Designing a binder around a proline and a tryptophan on CheX

A tryptophan on a short helix, right next to a proline, is the most distinctive feature of this site. The target is a chemotaxis phosphatase CheX-like domain-containing protein from Angustibacter, and the binder is a minibinder of 83 residues. Structures and outcomes here are all computed, not measured, and the predicted effects on binding may be mistaken.

Target sequence: MGLPTNQSIKDLFEGLLGREVTLSYGRRPDMEARPGPCTAVYVDDRNQLTSVVVMDFGLTASAGAALGLVPPGGAEAAIEDRELPESLQENANELLNVLAGTINEHSDVHQRLYRVHVPGETLPADVVPWTITLTGRVDVTVSPKGYPSGDISIVSVLPV
Starting binder sequence: PSEAYREAAEQLREFSKVLRYFDVSPEDQAFLRRVVVKAEGLELTDADFDRLGRILAQLGRANRVVYEIMRPAYEELKRLGGQ

Modelled complex:
Amino acid sequence: MGLPTNQSIKDLFEGLLGREVTLSYGRRPDMEARPGPCTAVYVDDRNQLTSVVVMDFGLTASAGAALGLVPPGGAEAAIEDRELPESLQENANELLNVLAGTINEHSDVHQRLYRVHVPGETLPADVVPWTITLTGRVDVTVSPKGYPSGDISIVSVLPV
Amino acid sequence: PSEAYREAAEQLREFSKVLRYFDVSPEDQAFLRRVVVKAEGLELTDADFDRLGRILAQLGRANRVVYEIMRPAYEELKRLGGQ
């Protein structure tokens, strides 16, 4: 399976958020951060795990706010308070659902969003290895114009 | 050591941080922690590779993704030790 290019990721965020988005080299989101990242699990038609996407808390808030047309102050408040309003999480979930299309453009296997693990949620043991692999991943920092920046990782253990 | 070797050793270190999620005996956990240090110091022995390989095979039978993630790192570490 292939991984999305930086350009494909940029196009997704710009298209969904309706604003300029800058990408730069990212780091793996800190799974021990407080608050921790949002983790999305994608599966094939047989419900086998095929990709994992990790968004740090800041990007979850920023993308959720931008998608919902909430001003940047709403994302900033969530980050400052270390508490993500349910509406912002729901918007982030919608972005993660649409992201399946971007993943599928670079994959021989049709994948769909199976589950979103919200910040602070304990991850299942079968998801954990995907969060620590150093290969088969794309790691970028996403900076939507006017909103706080954050990191996203797209992980597919068996790239082609 | 090469960049590929350092990445492989780092992968082993990252795996050692999540051992609690898997069925790994206390003896094997202690061994894995020692092997991480030895890998970073270029001190791995053939016996270390044999034992590490058996542990990864055992874990891979229970969790295929663990094996798929760790096998390339294992092979890279072993490739340097074989040269």

The target's tryptophan is Trp130, and its neighbor is Pro129. Val128 and Ile132 lie on the same helical stretch, with Thr133 and Leu134 in the loop after it. A second loop brings charge: Arg28 and Glu32. The starting binder meets this surface mainly with helices 1 and 4. From helix 1, Glu10 and Glu14 form salt bridges with the target's Arg28, the Gln11 side chain hydrogen-bonds to the backbone of Ile132 and Leu134, and Val18 and Tyr21 lie against Val128. From helix 4, Val65, Val66 and Ile69 cover Trp130, Pro129 and Thr133. Each design below changes the incumbent, meaning the best-ranked binder so far.

Design 1. Position 69 of the binder is on helix 4, facing the target's proline. What happens when p.Ile69Thr puts a hydroxyl there?
Result: The mutation is strongly disfavored by the calculation, and the starting binder remains the incumbent. Ile69 packs against the target's Pro129 and Thr133; with Thr69, no dependable placement of the binder emerges. A likely reason is that a polar group suits this greasy contact poorly.

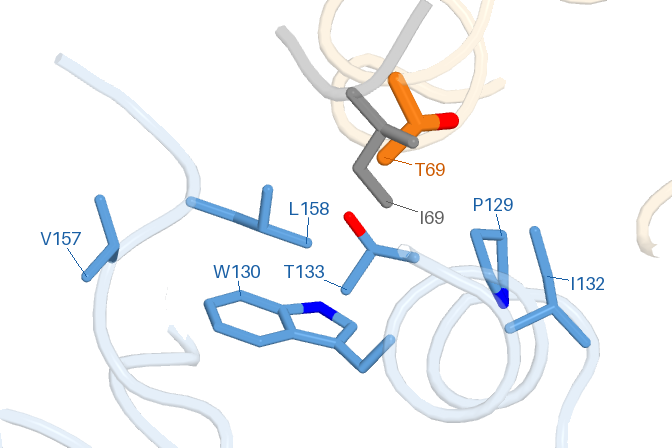
Binder mutation p.Ile69Thr, with the old side chain in gray, the new one in orange and target residues including Pro129, Trp130 and Thr133 in blue. Throughout, dashed lines are the polar contacts of just the one model drawn; the text goes by what most predictions agree on, which may be fewer bonds.

Design 2. The same position can stay hydrophobic but become smaller. How does p.Ile69Val fare?
Result: It ranks higher, and Val69 is carried forward in the new incumbent. Val69 keeps the contacts with the target's Pro129 and Thr133, while the binder's Phe15, on helix 1, now rests on the target's Ile132. Perhaps a slimmer side chain lets the helices settle more closely, though the contacts do not prove it.

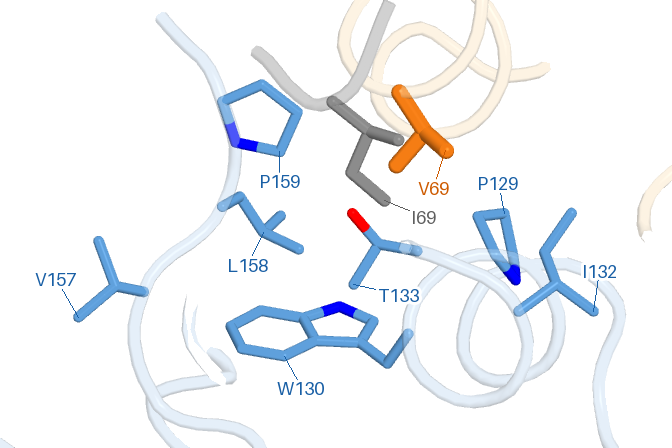
Binder mutation p.Ile69Val beside the target's Pro129, Ile132 and Thr133.

Design 3. Three helix 1 positions change together: p.Glu10Gln + p.Phe15Trp + p.Arg20Met. Can the helix do without two charges if it gains a larger aromatic ring?
Result: The predicted effect is strongly negative, and the incumbent stays. Before the change, Glu10 pairs with the target's Arg28 and touches Leu134, Phe15 covers Ile132, and Arg20 only grazes Met31 and Glu32. Afterwards the model gives no trustworthy pose. Losing the charge at Glu10 is a plausible contributor, but the three mutations cannot be separated.

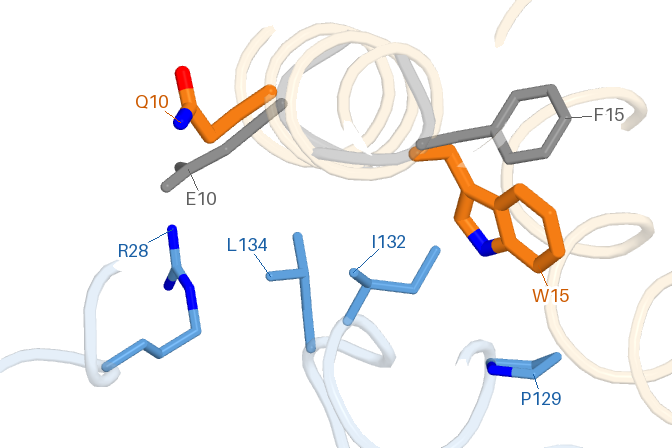
Binder mutations p.Glu10Gln and p.Phe15Trp, laid onto the earlier design's pose, near the target's Arg28, Ile132 and Leu134.

Design 4. Glu14 sits one helical turn after Glu10. What does p.Glu14Trp do, on its own?
Result: The calculation finds it very unfavorable, so Glu14 is kept. Glu14 forms a salt bridge with the target's Arg28 and also lies against Ile132; the tryptophan version yields no reliable pose. The simplest inference is that an uncharged ring cannot replace a negative partner for arginine.

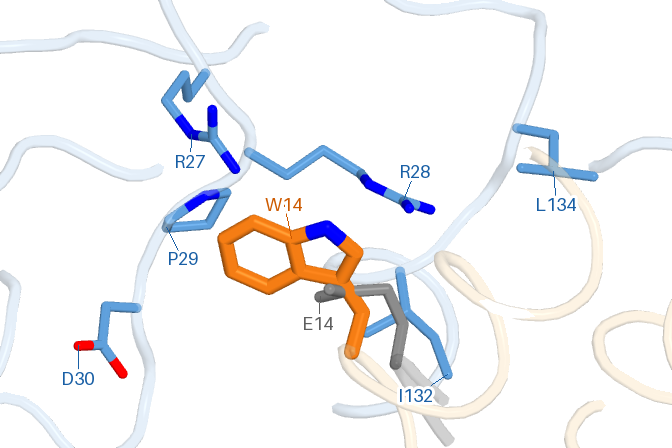
Binder mutation p.Glu14Trp near the target's Arg28, Ile132 and Leu134.

Design 5. Now p.Glu7Asp + p.Glu10Tyr on helix 1 joins p.Val69Ile on helix 4. Does an aromatic ring at position 10 make up for a lost charge?
Result: This design ranks far lower, and the incumbent is unchanged. Tyr10 still covers the target's Leu134 but has no salt bridge with Arg28, and the hydrogen bond from Gln11 to the backbone of Leu134 disappears. Ile69 keeps its old contacts and adds Pro159, while Asp7, like Glu7, hardly meets Leu134. Since p.Val69Ile alone would restore the starting binder, which trails by less, the rest of the fall presumably lies with the helix 1 pair.

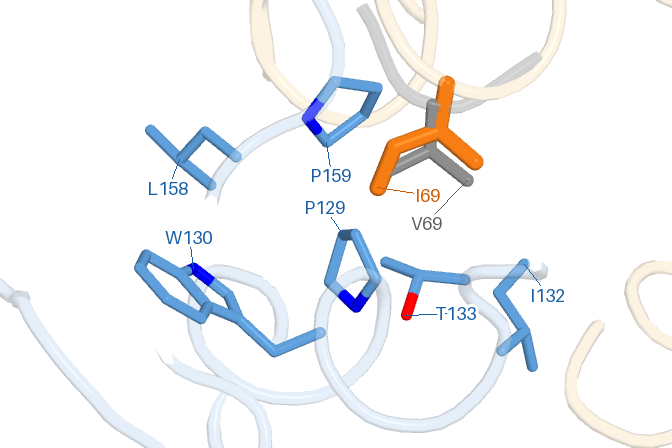
Binder mutation p.Val69Ile near the target's Pro129, Thr133 and Pro159.

Design 6. Two mutations lie away from the interface, p.Gln29Lys on helix 2 and p.Gln58Glu on helix 3, and one lies within it, p.Val65Ala on helix 4. Is trimming position 65 a loss?
Result: The trio is computed to be highly favorable, and all three mutations join the incumbent. Ala65 still touches the target's Pro129, as Val65 does, and positions 29 and 58 have no steady target contact before or after. Elsewhere, the binder's Arg20 gains a salt bridge with the target's Glu32, while several packing contacts from Glu14, Phe15 and Val66 fade. The new charge pair may help, but nothing isolates the cause.

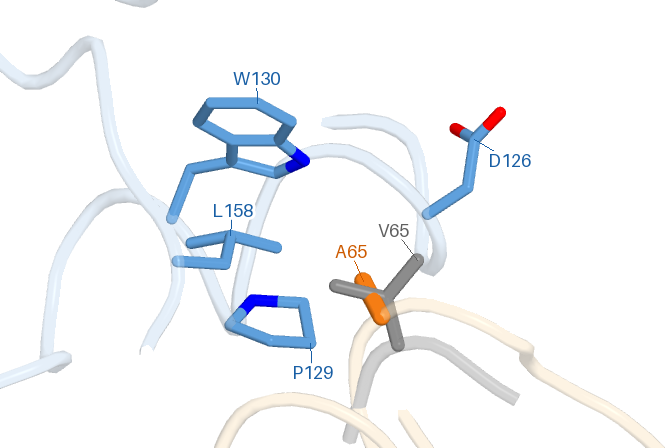
Binder mutation p.Val65Ala near the target's Asp126, Pro129 and Trp130.

Design 7. Consider p.Tyr21Val + p.Phe22Glu + p.Glu68Phe, which swaps greasy and charged residues across the end of helix 1, the loop after it, and helix 4. Will the binder hold its position?
Result: It ranks far lower, and the incumbent stands. Tyr21 packs on the target's Leu123 and Val128, and Phe22 on Ala125, Val128 and Pro129; Val21 and Glu22 have no steady contact. Phe68 reaches Pro159, but the backbone hydrogen bond between Glu68 and the target's Val160 is gone. The pose shifts, and the salt bridges of Glu10 and Arg20 are lost too. A charge at position 22 probably fits its hydrophobic surroundings badly, though the blame is shared.

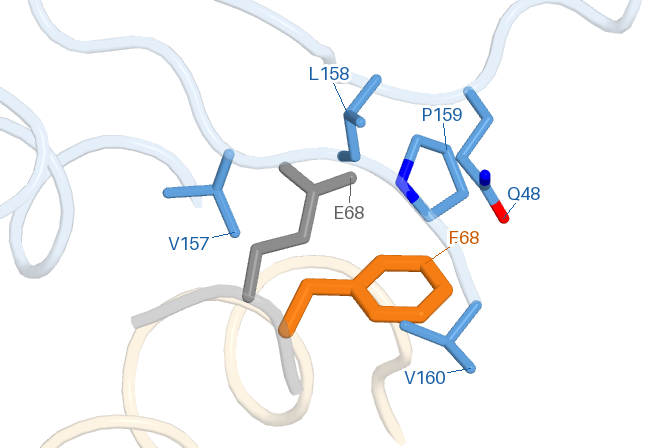
Binder mutation p.Glu68Phe, with the old binder laid onto the new pose, near the target's Leu158, Pro159 and Val160.

Design 8. Arg20 stands on helix 1, facing the target's Glu32. What does p.Arg20Leu cost, with nothing else changed?
Result: The mutation is heavily disfavored by the calculation, and Arg20 remains. Its salt bridge with Glu32 has no counterpart in leucine, and the calculation no longer commits to a pose. Loss of the positive charge is the likely reason.

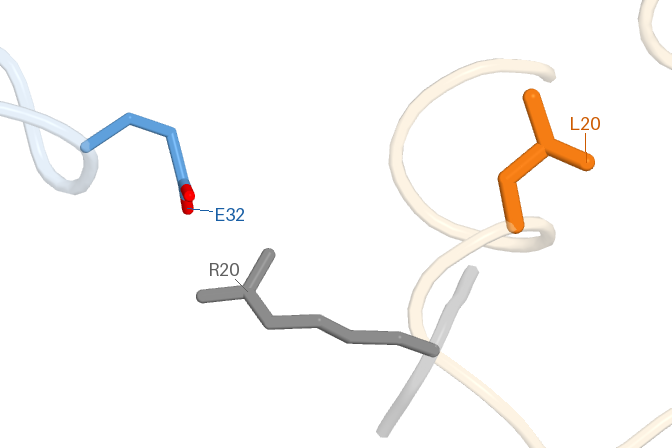
Binder mutation p.Arg20Leu, laid onto the earlier design's pose, beside the target's Glu32.

Design 9. Larger rings arrive at three places: p.Glu10Trp + p.Glu14His on helix 1 and p.Asn63Trp in the loop before helix 4. Can aromatic surface replace polar contacts?
Result: The predicted effect is strongly negative, and none of the three is kept. In the incumbent, Glu10 and Glu14 both pair with the target's Arg28, and the Asn63 side chain hydrogen-bonds to the backbone of Ala125. The altered binder has no well-defined pose. Removing both negative partners of Arg28 offers a reasonable explanation, but the share of p.Asn63Trp is unknown.

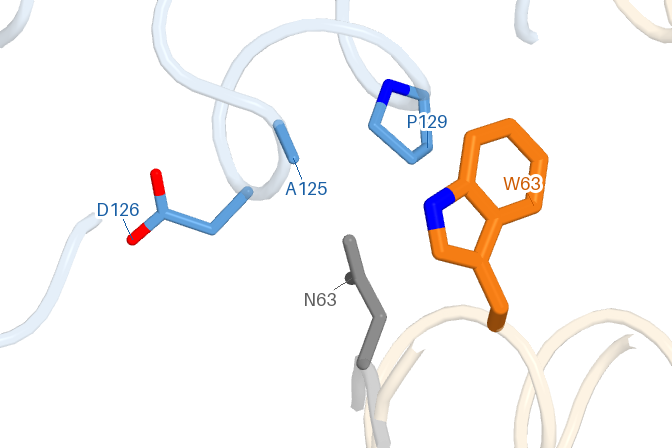
Binder mutation p.Asn63Trp, laid onto the earlier design's pose, near the target's Ala125, Asp126 and Pro129.

Design 10. Here p.Glu14Leu on helix 1 combines with p.Ala65Ile + p.Val66Ala on helix 4. Does more hydrophobic contact pay?
Result: This combination ranks far lower, leaving the incumbent in place. Leu14 lies on the target's Arg28 and Ile132, Ile65 touches Pro129 and Leu158, and Ala66 sits on Pro129. Yet the salt bridges to Arg28 from both position 14 and the unchanged Glu10 vanish. The gains in packing seem not to repay the lost charge pairs, though the mutations are not separated.

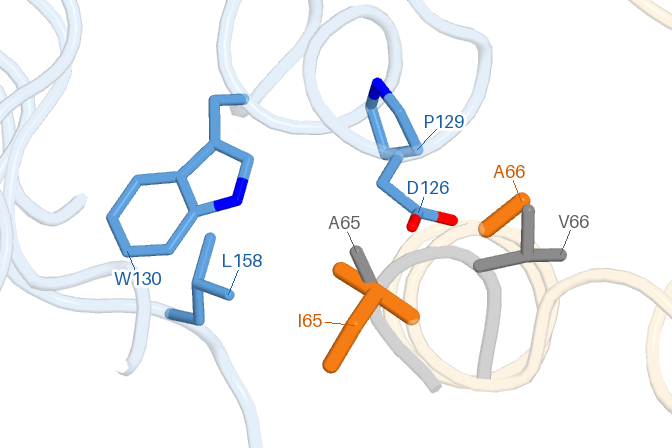
Binder mutations p.Ala65Ile and p.Val66Ala near the target's Pro129, Trp130 and Leu158.

Design 11. What follows from p.Phe15Glu + p.Tyr21Asp on helix 1, with p.Glu68Gln on helix 4?
Result: The set is computed to be very unfavorable, and the incumbent survives. Phe15 has only a light touch on the target's Ile132, but Tyr21 packs on Leu123 and Val128, and Glu68 contacts Leu158 and Val160. With the replacements, the binder's placement is uncertain. New negative charges near hydrophobic target residues are a plausible fault.

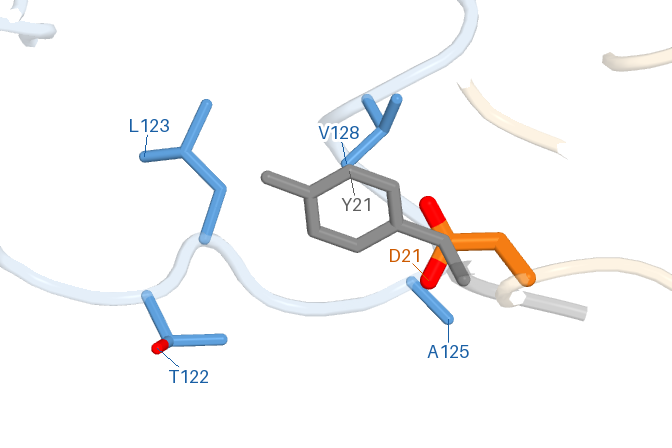
Binder mutation p.Tyr21Asp near the target's Leu123, Ala125 and Val128.

Design 12. Two helix 1 mutations and one on helix 4 come together: p.Arg20Met + p.Tyr21Pro + p.Pro72His. Can helix 1 accept a proline near its end?
Result: The calculation ranks this design much lower, and nothing is carried forward. Arg20's salt bridge with the target's Glu32, Tyr21's packing on Leu123 and Val128, and Pro72's contacts with Pro159 and Val160 all give way to an unresolved pose. Methionine cannot supply arginine's charge, and proline tends to disturb helices; either could matter.

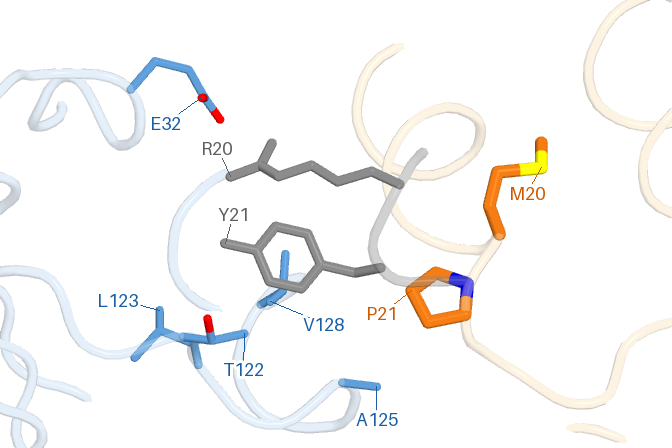
Binder mutations p.Arg20Met and p.Tyr21Pro near the target's Glu32, Leu123 and Val128.

Design 13. What if position 10 reverses its charge, in p.Glu10Arg + p.Ala65Val + p.Glu68Tyr?
Result: The predicted effect is negative by a wide margin, and the incumbent holds. Arg10 loses the salt bridge with the target's Arg28 and only skims Leu134. Val65 gains Trp130 alongside Pro129, and Tyr68 moves to Pro159. Two arginines facing each other should repel, a likely part of the problem, while the extra contact at position 65 is no rescue.

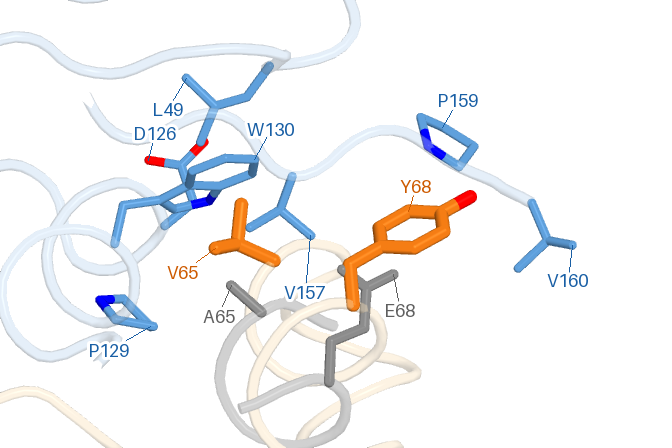
Binder mutations p.Ala65Val and p.Glu68Tyr near the target's Pro129, Trp130 and Pro159.

Design 14. A similar reversal comes at position 20, with p.Arg20Asp + p.Tyr21Val on helix 1 and p.Asn63Gln in the loop. Is the outcome any different?
Result: No; the design falls far down the ranking and the incumbent is retained. Asp20 has no steady partner, Val21 keeps Val128 but not Leu123, and Gln63 packs on the target's Ala125 without the former hydrogen bond to its backbone. The pose also shifts. An aspartate near the target's Glu32 sets like charges together, which probably hurts.

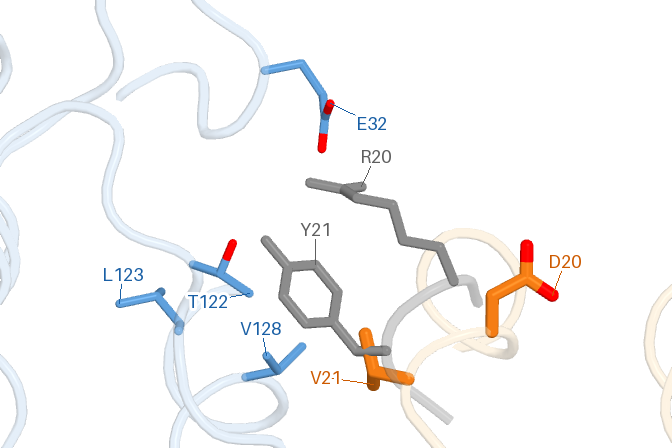
Binder mutations p.Arg20Asp and p.Tyr21Val near the target's Glu32, Leu123 and Val128.

Design 15. Position 21 changes again, in p.Tyr21His + p.Phe49Leu + p.Ala57Ser; the last two are on helix 3. Does a smaller, more polar ring suffice?
Result: The trio is favored by the calculation, by a plain margin, and becomes the new incumbent. His21 keeps the contact with the target's Val128 but gives up Leu123. Positions 49 and 57 have no steady target contact either way. These contacts do not explain the gain, nor show which mutation brings it.

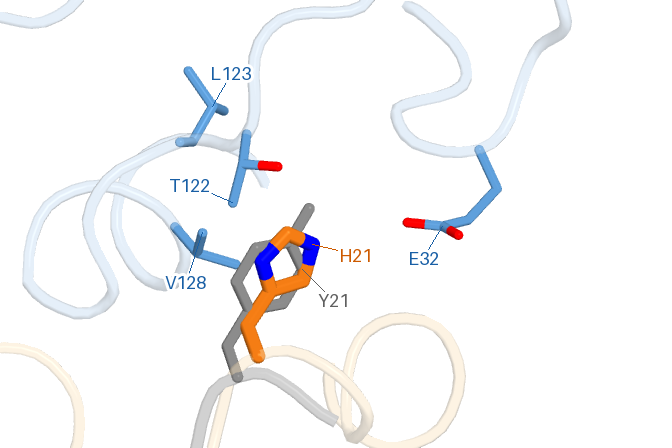
Binder mutation p.Tyr21His near the target's Glu32, Leu123 and Val128.

Design 16. Last comes p.Glu10Gln + p.Phe22Trp + p.Val69Asp, touching helix 1, the loop and helix 4. Which contacts are at stake?
Result: All the main ones, and the design ranks far lower, so the incumbent stays. Glu10 pairs with the target's Arg28, Phe22 covers Ala125, Val128 and Pro129, and Val69 packs on Pro129, Trp130 and Thr133. The mutated binder gets no convincing pose. A charged Asp69 against that hydrophobic patch is a probable cause, but not an isolated one.

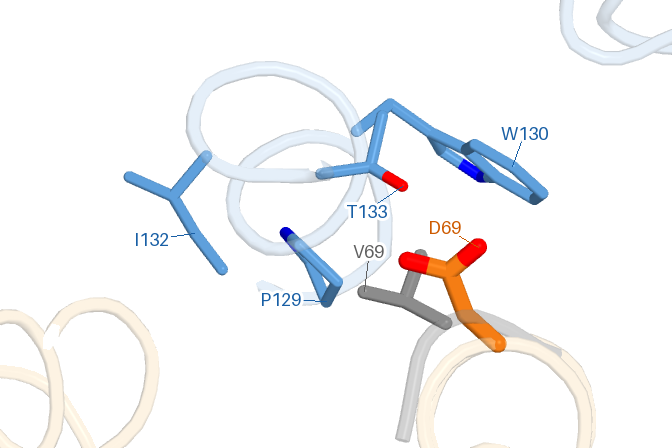
Binder mutation p.Val69Asp, laid onto the earlier design's pose, near the target's Pro129, Trp130 and Thr133.

The overall best is therefore Design 15, which ranks far higher than the starting binder and has a confidently predicted interface. It carries p.Gln29Lys + p.Phe49Leu + p.Ala57Ser + p.Gln58Glu + p.Val65Ala + p.Ile69Val + p.Tyr21His.

Final binder sequence: PSEAYREAAEQLREFSKVLRHFDVSPEDKAFLRRVVVKAEGLELTDADLDRLGRILSELGRANRAVYEVMRPAYEELKRLGGQ

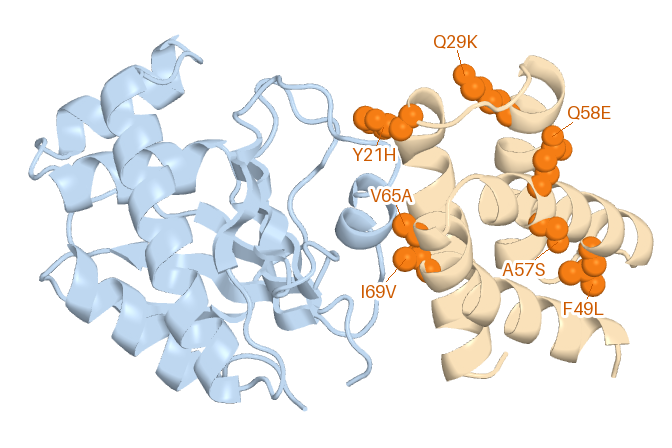
The whole final complex, with the target in pale blue, the binder in pale orange and the side chains that differ from the start as orange spheres.

What does this target want from a binder? The predictions favor charge pairs at one edge: negative side chains at binder positions 10 and 14 for the target's Arg28, and a positive one at position 20 for Glu32. Single mutations support this at 14 and 20; at position 10, every replacement comes with others. Against Pro129, Trp130 and Thr133, position 69 should be a compact hydrophobic residue: valine ranks above isoleucine, and threonine fails alone. Position 65 appears to tolerate alanine, and larger residues there show no benefit in the mixtures tried. Phe22 and Asn63 are best kept, the first for its hydrophobic cover and the second for its hydrogen bond to the backbone of Ala125, though their replacements are never tested alone. Histidine is acceptable at position 21 in the best design. The things to avoid are uncharged or like-charged residues facing Arg28 and Glu32, and polar or charged ones at position 69.